# Nanobody edits at the surface of ThiS

The target is the sulfur carrier protein ThiS from Mogibacterium.

Target sequence: MTAANKRIEGNRQIIKSIMKGGENLIKVNGKEIEYTSGMTVQDLVISLSYSTSCIAVERLGEIIPKKNYADTLINDGDKIEIVCLMGGG

Starting nanobody: QVQLQESGGGLVQAGDSLRLSCTTSGSSVSRHATGWFRQAPGEEREFGASIYSDGGTNYADSVKGRFTISRDNAKNTVYLQMNSLKAEDTAVYYCAAVPLASLGREDGELYWGQGTQVTVSS

The two are predicted to dock like this:
Amino acid sequence: MTAANKRIEGNRQIIKSIMKGGENLIKVNGKEIEYTSGMTVQDLVISLSYSTSCIAVERLGEIIPKKNYADTLINDGDKIEIVCLMGGG
Amino acid sequence: QVQLQESGGGLVQAGDSLRLSCTTSGSSVSRHATGWFRQAPGEEREFGASIYSDGGTNYADSVKGRFTISRDNAKNTVYLQMNSLKAEDTAVYYCAAVPLASLGREDGELYWGQGTQVTVSS
Repeated sequence: MTAANKRIEGNRQIIKSIMKGGENLIKVNGKEIEYTSGMTVQDLVISLSYSTSCIAVERLGEIIPKKNYADTLINDGDKIEIVCLMGGG
Repeated sequence: QVQLQESGGGLVQAGDSLRLSCTTSGSSVSRHATGWFRQAPGEEREFGASIYSDGGTNYADSVKGRFTISRDNAKNTVYLQMNSLKAEDTAVYYCAAVPLASLGREDGELYWGQGTQVTVSS
């Protein structure tokens, strides 16, 4: 095991300790996803590796404007749809 | 350039209280989960307490009921109030911050302060 791999694993264990007990469930595109209390829509899309420039996010039937991603908190039990607005290129 | 700076450590007697501070620059504490860890000489770093972005908290059993973590967003600072201190609490105390956008990423970032010494004499 390399020194870099040992550091990455150590960091992940530290992060798990900090976040223990803070996880809840939401639905994203029909799948249950663990989320952490206090996350915003922006945090969620980044953590799922979406590019915000090419998506739309719908929460509970309403489109979230991109300008509001950073200010919109994820709630326990939320149902979120993320769609890519651009086809292949 | 997220930077964390701990303060408030010192030498106290068993039964005393101390309050540690962790002040953040380069980012907002409201966008992080923040934790306090401690490390005694020759031991591995041990989790003590954390506060989530929404204000929820988590404590290790060894400190539950004696330590309280809190946050002041206006001062960009997380506090650890330590009451009823014991000799076993002697350690270097570190704060650590995890941006919420890093949580699901394998290359997610984790930031540490430099540490502050707490020494509890019996």

The site includes a helical face of the target (N11, R12, I14, I15, S17, I18), the adjoining M19 and K20, the T36–G38 loop, and helical D43 and I46. Initially, nanobody framework residues F37, F47 and W112 rest on the helical face, CDR2 touches I18–K20, S37 and G38, and CDR3 spans the site from N11 to I46.

All structures and outcomes here are computed, with no measurement behind them. Numbering runs sequentially along each chain and follows no antibody scheme. Edits are always in the nanobody, and each trial is compared with the parent, the best design so far.

## CDR3 and the neighbouring loops

Trial 1, A33→T + S102→R + G108→P, ranks about level with the parent and is not kept. CDR1 position 33 trades target M19 for I18, and R102 in CDR3 only grazes target S47. P108 gains contacts with target N11 and I15, but L103 and R105 lose backbone hydrogen bonds to target R12, so gains and losses may cancel.

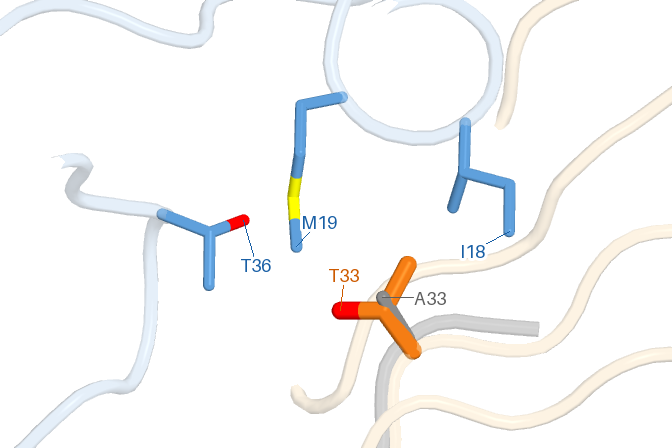
A33→T near target I18, M19 and T36, with the old side chain gray, the new one orange and target residues blue. Here and below, any dashes link polar atoms that lie close in one sampled model; the discussion ignores those that don't recur across predictions.

Trial 2, S53→I + G104→L + G108→P, ranks better and becomes the parent. Where glycine hardly reached the target, L104 packs against target I33, M39, S47 and L48, and its backbone hydrogen-bonds to S47. P108 adds packing on target R12 and I15, while position 53 in CDR2 stays on target G38. Replacing two glycines plausibly buries more surface and stiffens CDR3, though no edit is isolated.

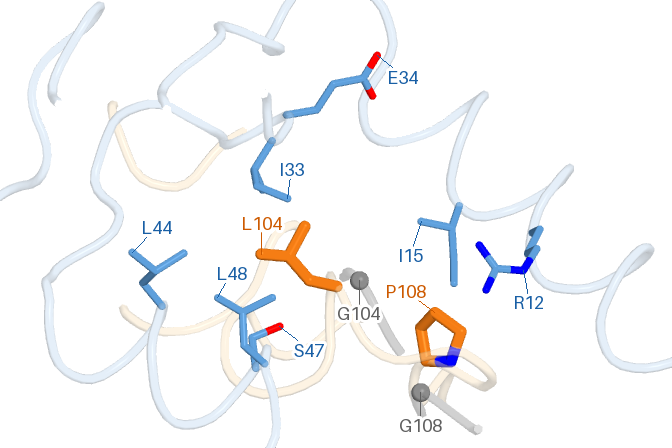
G104→L and G108→P with target R12, I15, I33, S47 and L48.

In trial 3, L104→G + R105→L + P108→G ranks far worse. No reliable binding pose emerges. Restoring both glycines removes the side chains that have just gained contacts, which fits the reading of trial 2, although the leucine at 105 may also contribute.

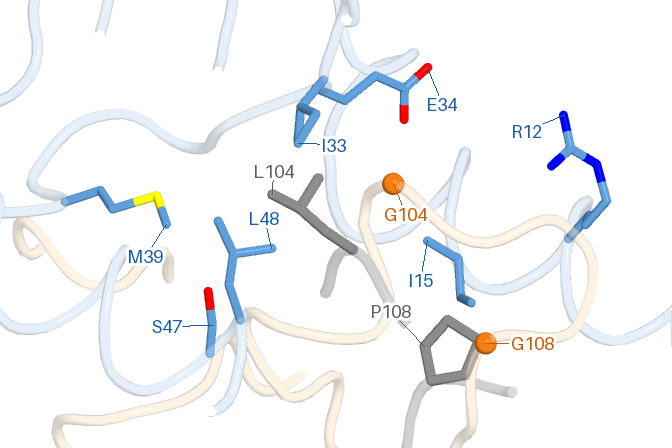
L104→G and P108→G with target R12, I15, I33, M39 and L48.

## The helical face and CDR3

Trial 4, G35→R, ranks worse. The CDR1 glycine lies just beside target I18, and arginine adds packing on S17 and I18 and a hydrogen bond to the S17 backbone. However, nanobody F37 loses target I14, and S50 loses its hold on I18. The long, charged side chain appears to crowd an existing fit.

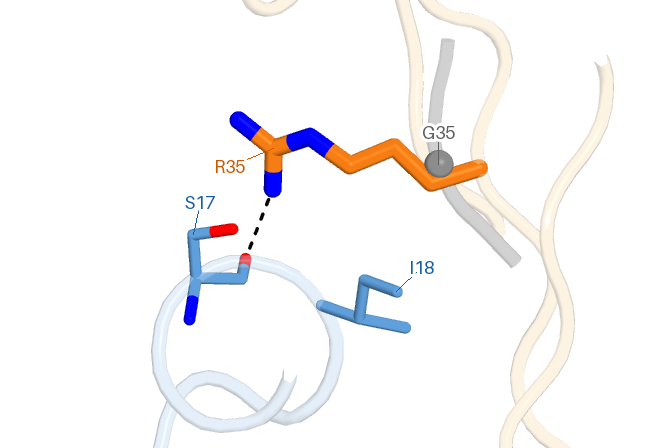
G35→R beside target S17 and I18.

With L103→P alone, trial 5 ranks far worse. The parent's leucine packs on target M19, T36 and M39, with a backbone hydrogen bond to S47, whereas the variant cannot be placed with confidence. Proline is shorter, restricts the backbone and has no amide hydrogen, any of which could upset this loop arrangement.

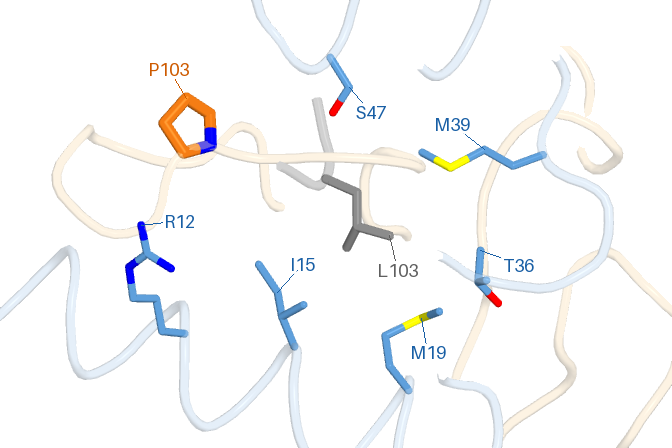
L103→P laid onto the parent's pose, near target M19, T36, M39 and S47.

Trial 6 tests L110→W, which ranks far worse. Leucine at this late CDR3 position fits against target N11 and I14. With tryptophan the pose becomes uncertain, suggesting too little room for a large ring system.

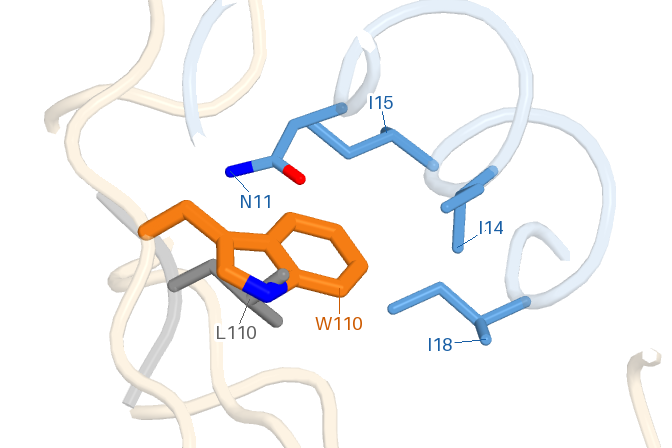
L110→W near target N11, I14, I15 and I18.

V98→Y + L104→V + E106→K + L110→H ranks far worse in trial 7. The edits alter the side chains on target I15 (V98), N11 and I14 (L110), and I33, M39 and L48 (L104). They also reverse the charge at 106, whose backbone bonds to target R12. No dependable pose remains to separate these effects.

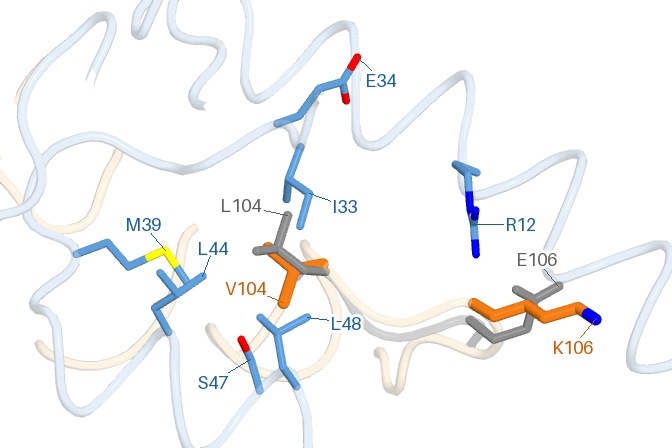
L104→V and E106→K near target R12, I33, M39 and L48.

Trial 8, A33→V + L103→T + R105→D + D107→W, also ranks far worse. It replaces the alanine and leucine on target M19, reverses the charge at 105, and removes the aspartate that pairs with target R7. Lost packing and altered charges are both plausible causes, but the model offers no convincing pose.

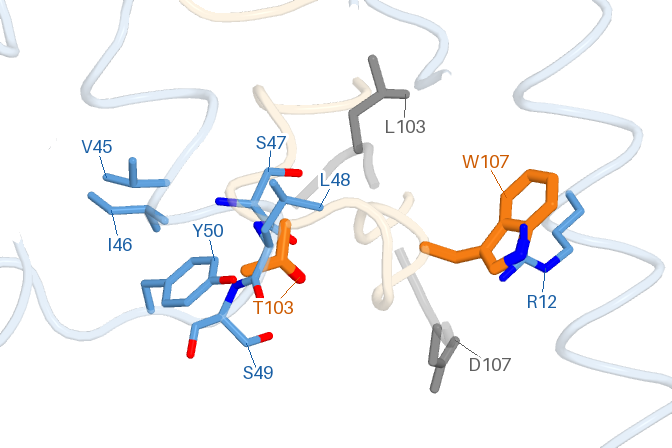
D107→W and L103→T laid onto the parent's pose, with target R12, I46, S47 and L48.

## CDR3 and the target strand

Trial 9, A33→T + S102→R + L103→P + R105→Y, ranks better, and all four edits carry forward. The pose shifts. Position 102, formerly at the edge of target S47, now packs on M19, hydrogen-bonds to T36, and meets strand residue E34 through both a salt bridge and backbone pairing. P103 leaves target M19, T36 and M39 for L48, Y105 rests on target K31 in place of the bond to R12, and T33 touches target I18 as well as M19.

Proline 103 ranked far worse alone, and the edits at 33 and 102 were part of a neutral set in trial 1. Their value seems to depend on context, perhaps because proline vacates space at M19 and T36 that arginine can fill.

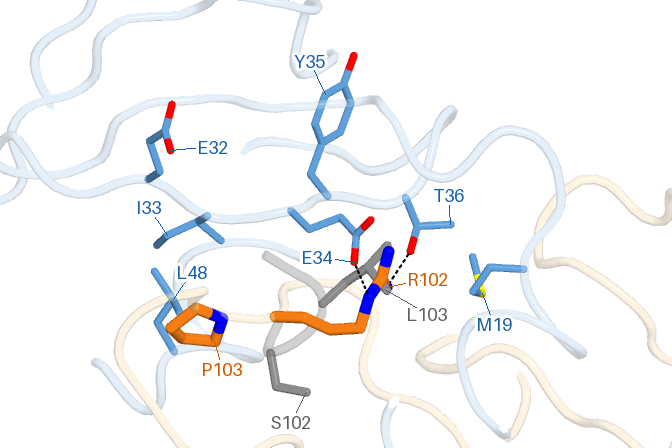
L103→P and S102→R near target M19, E34, T36 and L48, with the old binder laid onto the new pose.

R102→T, in trial 10, ranks far worse. Threonine keeps the backbone pairing with target E34 but gives up the salt bridge, the T36 hydrogen bond and the packing on M19 and E34. This single edit points to arginine's reach and charge as central to the pose.

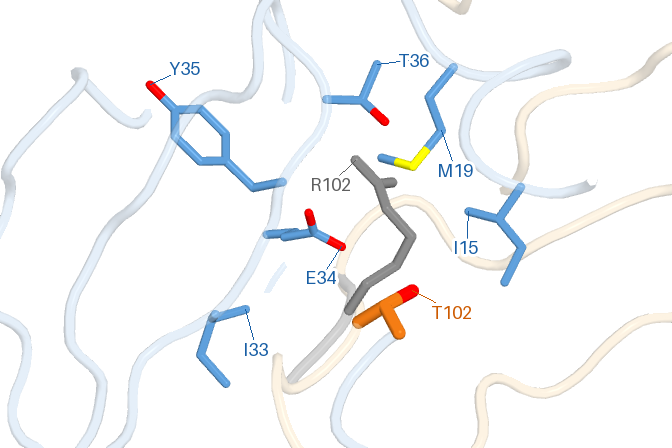
R102→T near target M19, E34 and T36.

Trial 11 combines N58→Q + A96→S + L104→D and ranks far worse. In the parent, N58 and A96 only brush target S17 and I18, while L104 now packs on target E32 and pairs with its backbone. Aspartate beside that glutamate could be repelled, but the edit is not isolated and the variant's pose is unresolved.

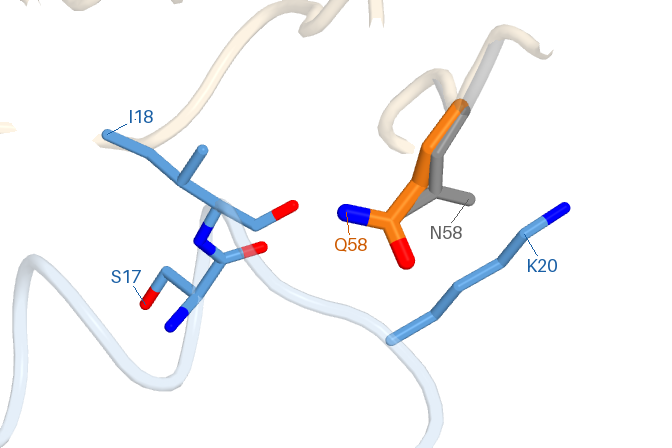
N58→Q laid onto the parent's pose, near target S17, I18 and K20.

## CDR1 and the later part of CDR3

In trial 12, T34→I ranks better and is retained. Neither residue at this CDR1 position touches the target steadily. Elsewhere, R102 gains target I15, the backbones of E106 and P108 bond to target R12 and N11, and T33 loses target I18. The effect is presumably indirect, perhaps through firmer packing inside the nanobody.

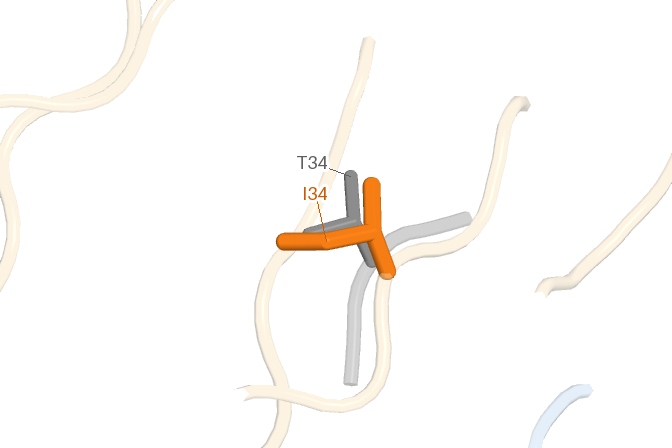
T34→I, with no target residue close enough to draw.

Trial 13, L100→P + P108→E + L110→I, ranks far worse. P100 keeps the backbone bonds to target T36 but exchanges packing on T36 and D43 for S47. E108 forms a salt bridge with target R12, yet loses packing on I8, N11 and R12 and sits near the like charge of E34. I110 preserves leucine's contacts. The new salt bridge seems insufficient to offset the other changes.

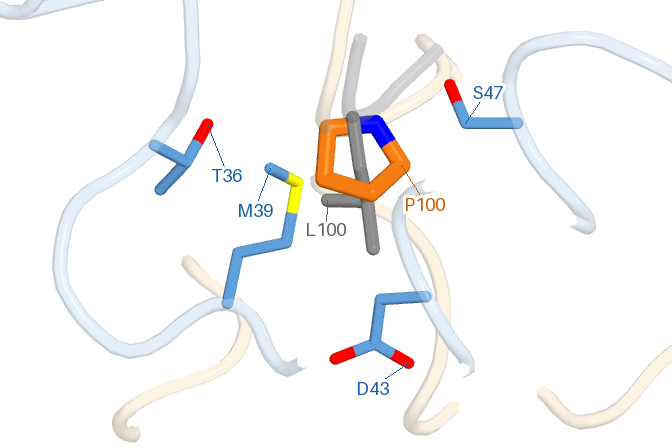
L100→P near target T36, M39, D43 and S47.

G35→F ranks worse in trial 14. The ring packs on target I14, I15 and I18, as hydrophobic chemistry would suggest, but the pose shifts and nanobody F37 loses I14 and I18. As with arginine, bulk here appears to displace the framework.

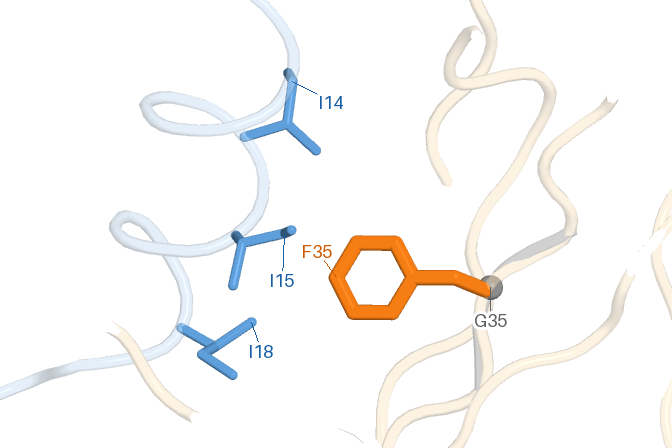
G35→F with target I14, I15 and I18, the old binder laid onto the new pose.

Trial 15, P108→G, ranks worse. The backbone hydrogen bond to target N11 survives, but packing on I8, N11, R12 and I15 disappears, and a new salt bridge from E106 to target K31 does not make up for it. Proline probably supplies both contact surface and rigidity.

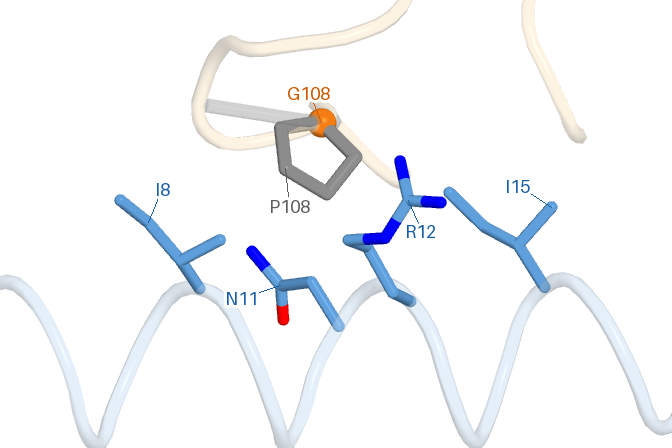
P108→G near target I8, N11, R12 and I15.

## CDR2 and the surrounding contacts

Trial 16, H32→Y + G56→R + E106→L, ranks better and replaces the parent. R56 gives CDR2 a hydrogen bond to the backbone of target S37, where glycine made no steady contact. Position 32 stays off the target, and L106 drops the backbone bond to target R12. The salt bridge from nanobody R31 to target D43 is also lost. These mixed changes do not clearly explain the gain.

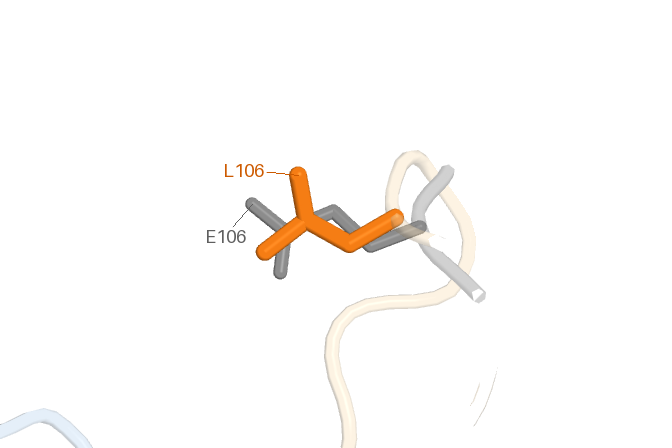
E106→L, with no target residue near enough to be shown.

I53→Y + R102→N + E109→R + L110→Y, trial 17, ranks far worse. No trustworthy pose is found. I53 and E109 make only glancing contacts, so likelier causes are the loss of R102, now salt-bridged to both target E23 and E34, and another aromatic ring at 110.

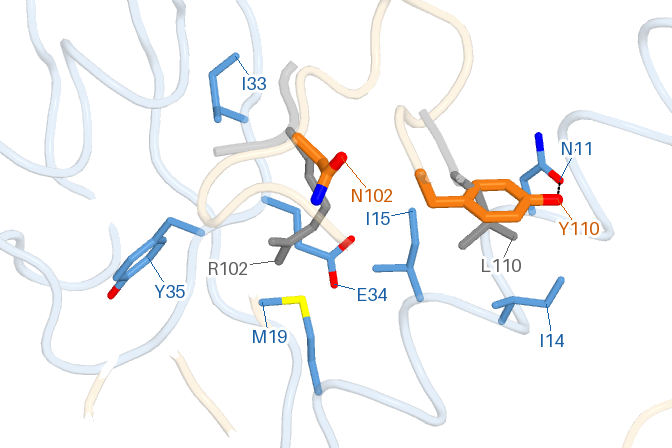
R102→N and L110→Y with target N11, I14, M19 and E34.

Trial 18, Y52→H + R102→H + D107→S, ranks far worse. H52 still packs on target M19, while S107 almost loses target I8. H102 retains packing and backbone pairing with target E34 but forms neither salt bridge nor the T36 hydrogen bond. This echoes trial 10, although the other edits may share the cost.

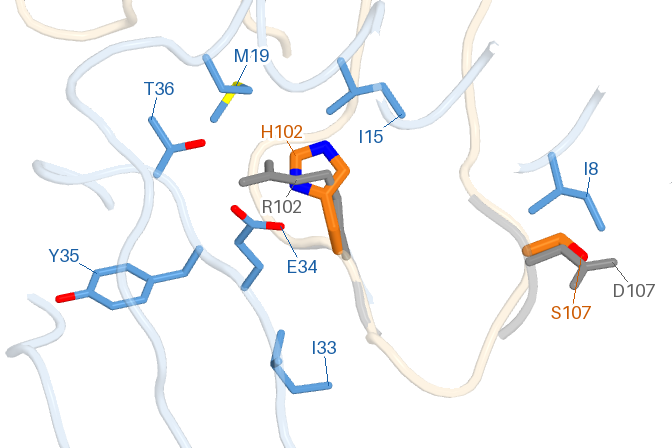
R102→H and D107→S with target I8, M19, E34 and T36.

## The complete interface

The best design comes from trial 16 and accumulates the edits of trials 2, 9, 12 and 16. It ranks far better than the start, and its predicted interface is confident.

Final nanobody: QVQLQESGGGLVQAGDSLRLSCTTSGSSVSRYTIGWFRQAPGEEREFGASIYIDGRTNYADSVKGRFTISRDNAKNTVYLQMNSLKAEDTAVYYCAAVPLARPLYLDPELYWGQGTQVTVSS

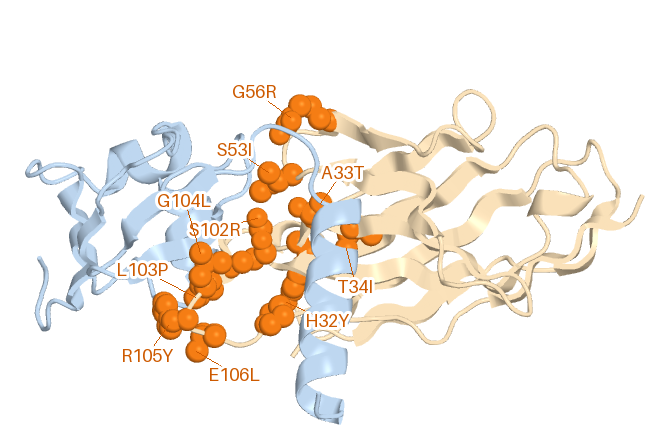
The final complex, with the target pale blue, the nanobody pale orange and side chains that differ from the start as orange spheres.

## What this target favors

The predictions favor hydrophobic cover over target I14, I15, I18 and M19, supplied by nanobody T33, F37, F47, Y52, V98, L110 and W112. Proline at 108 suits target I8, N11 and R12. Position 35 does best as glycine and 110 as leucine, with bulkier residues disfavored at both.

Along the target strand and adjoining loop, the predictions favor backbone pairing from nanobody L100, R102 and L104 to target T36, E34 and E32. Position 102 calls for a long, positive side chain that reaches target E23 and E34. Nanobody P103, L104 and Y105 add packing on target I33, L48, L25 and K31, with the proline favored only in combination. Isoleucine at 34 helps without direct contact.

The changes to avoid are shortening R102, returning 108 to glycine, crowding the helical face and, less certainly, placing acidic residues near target E32 and E34.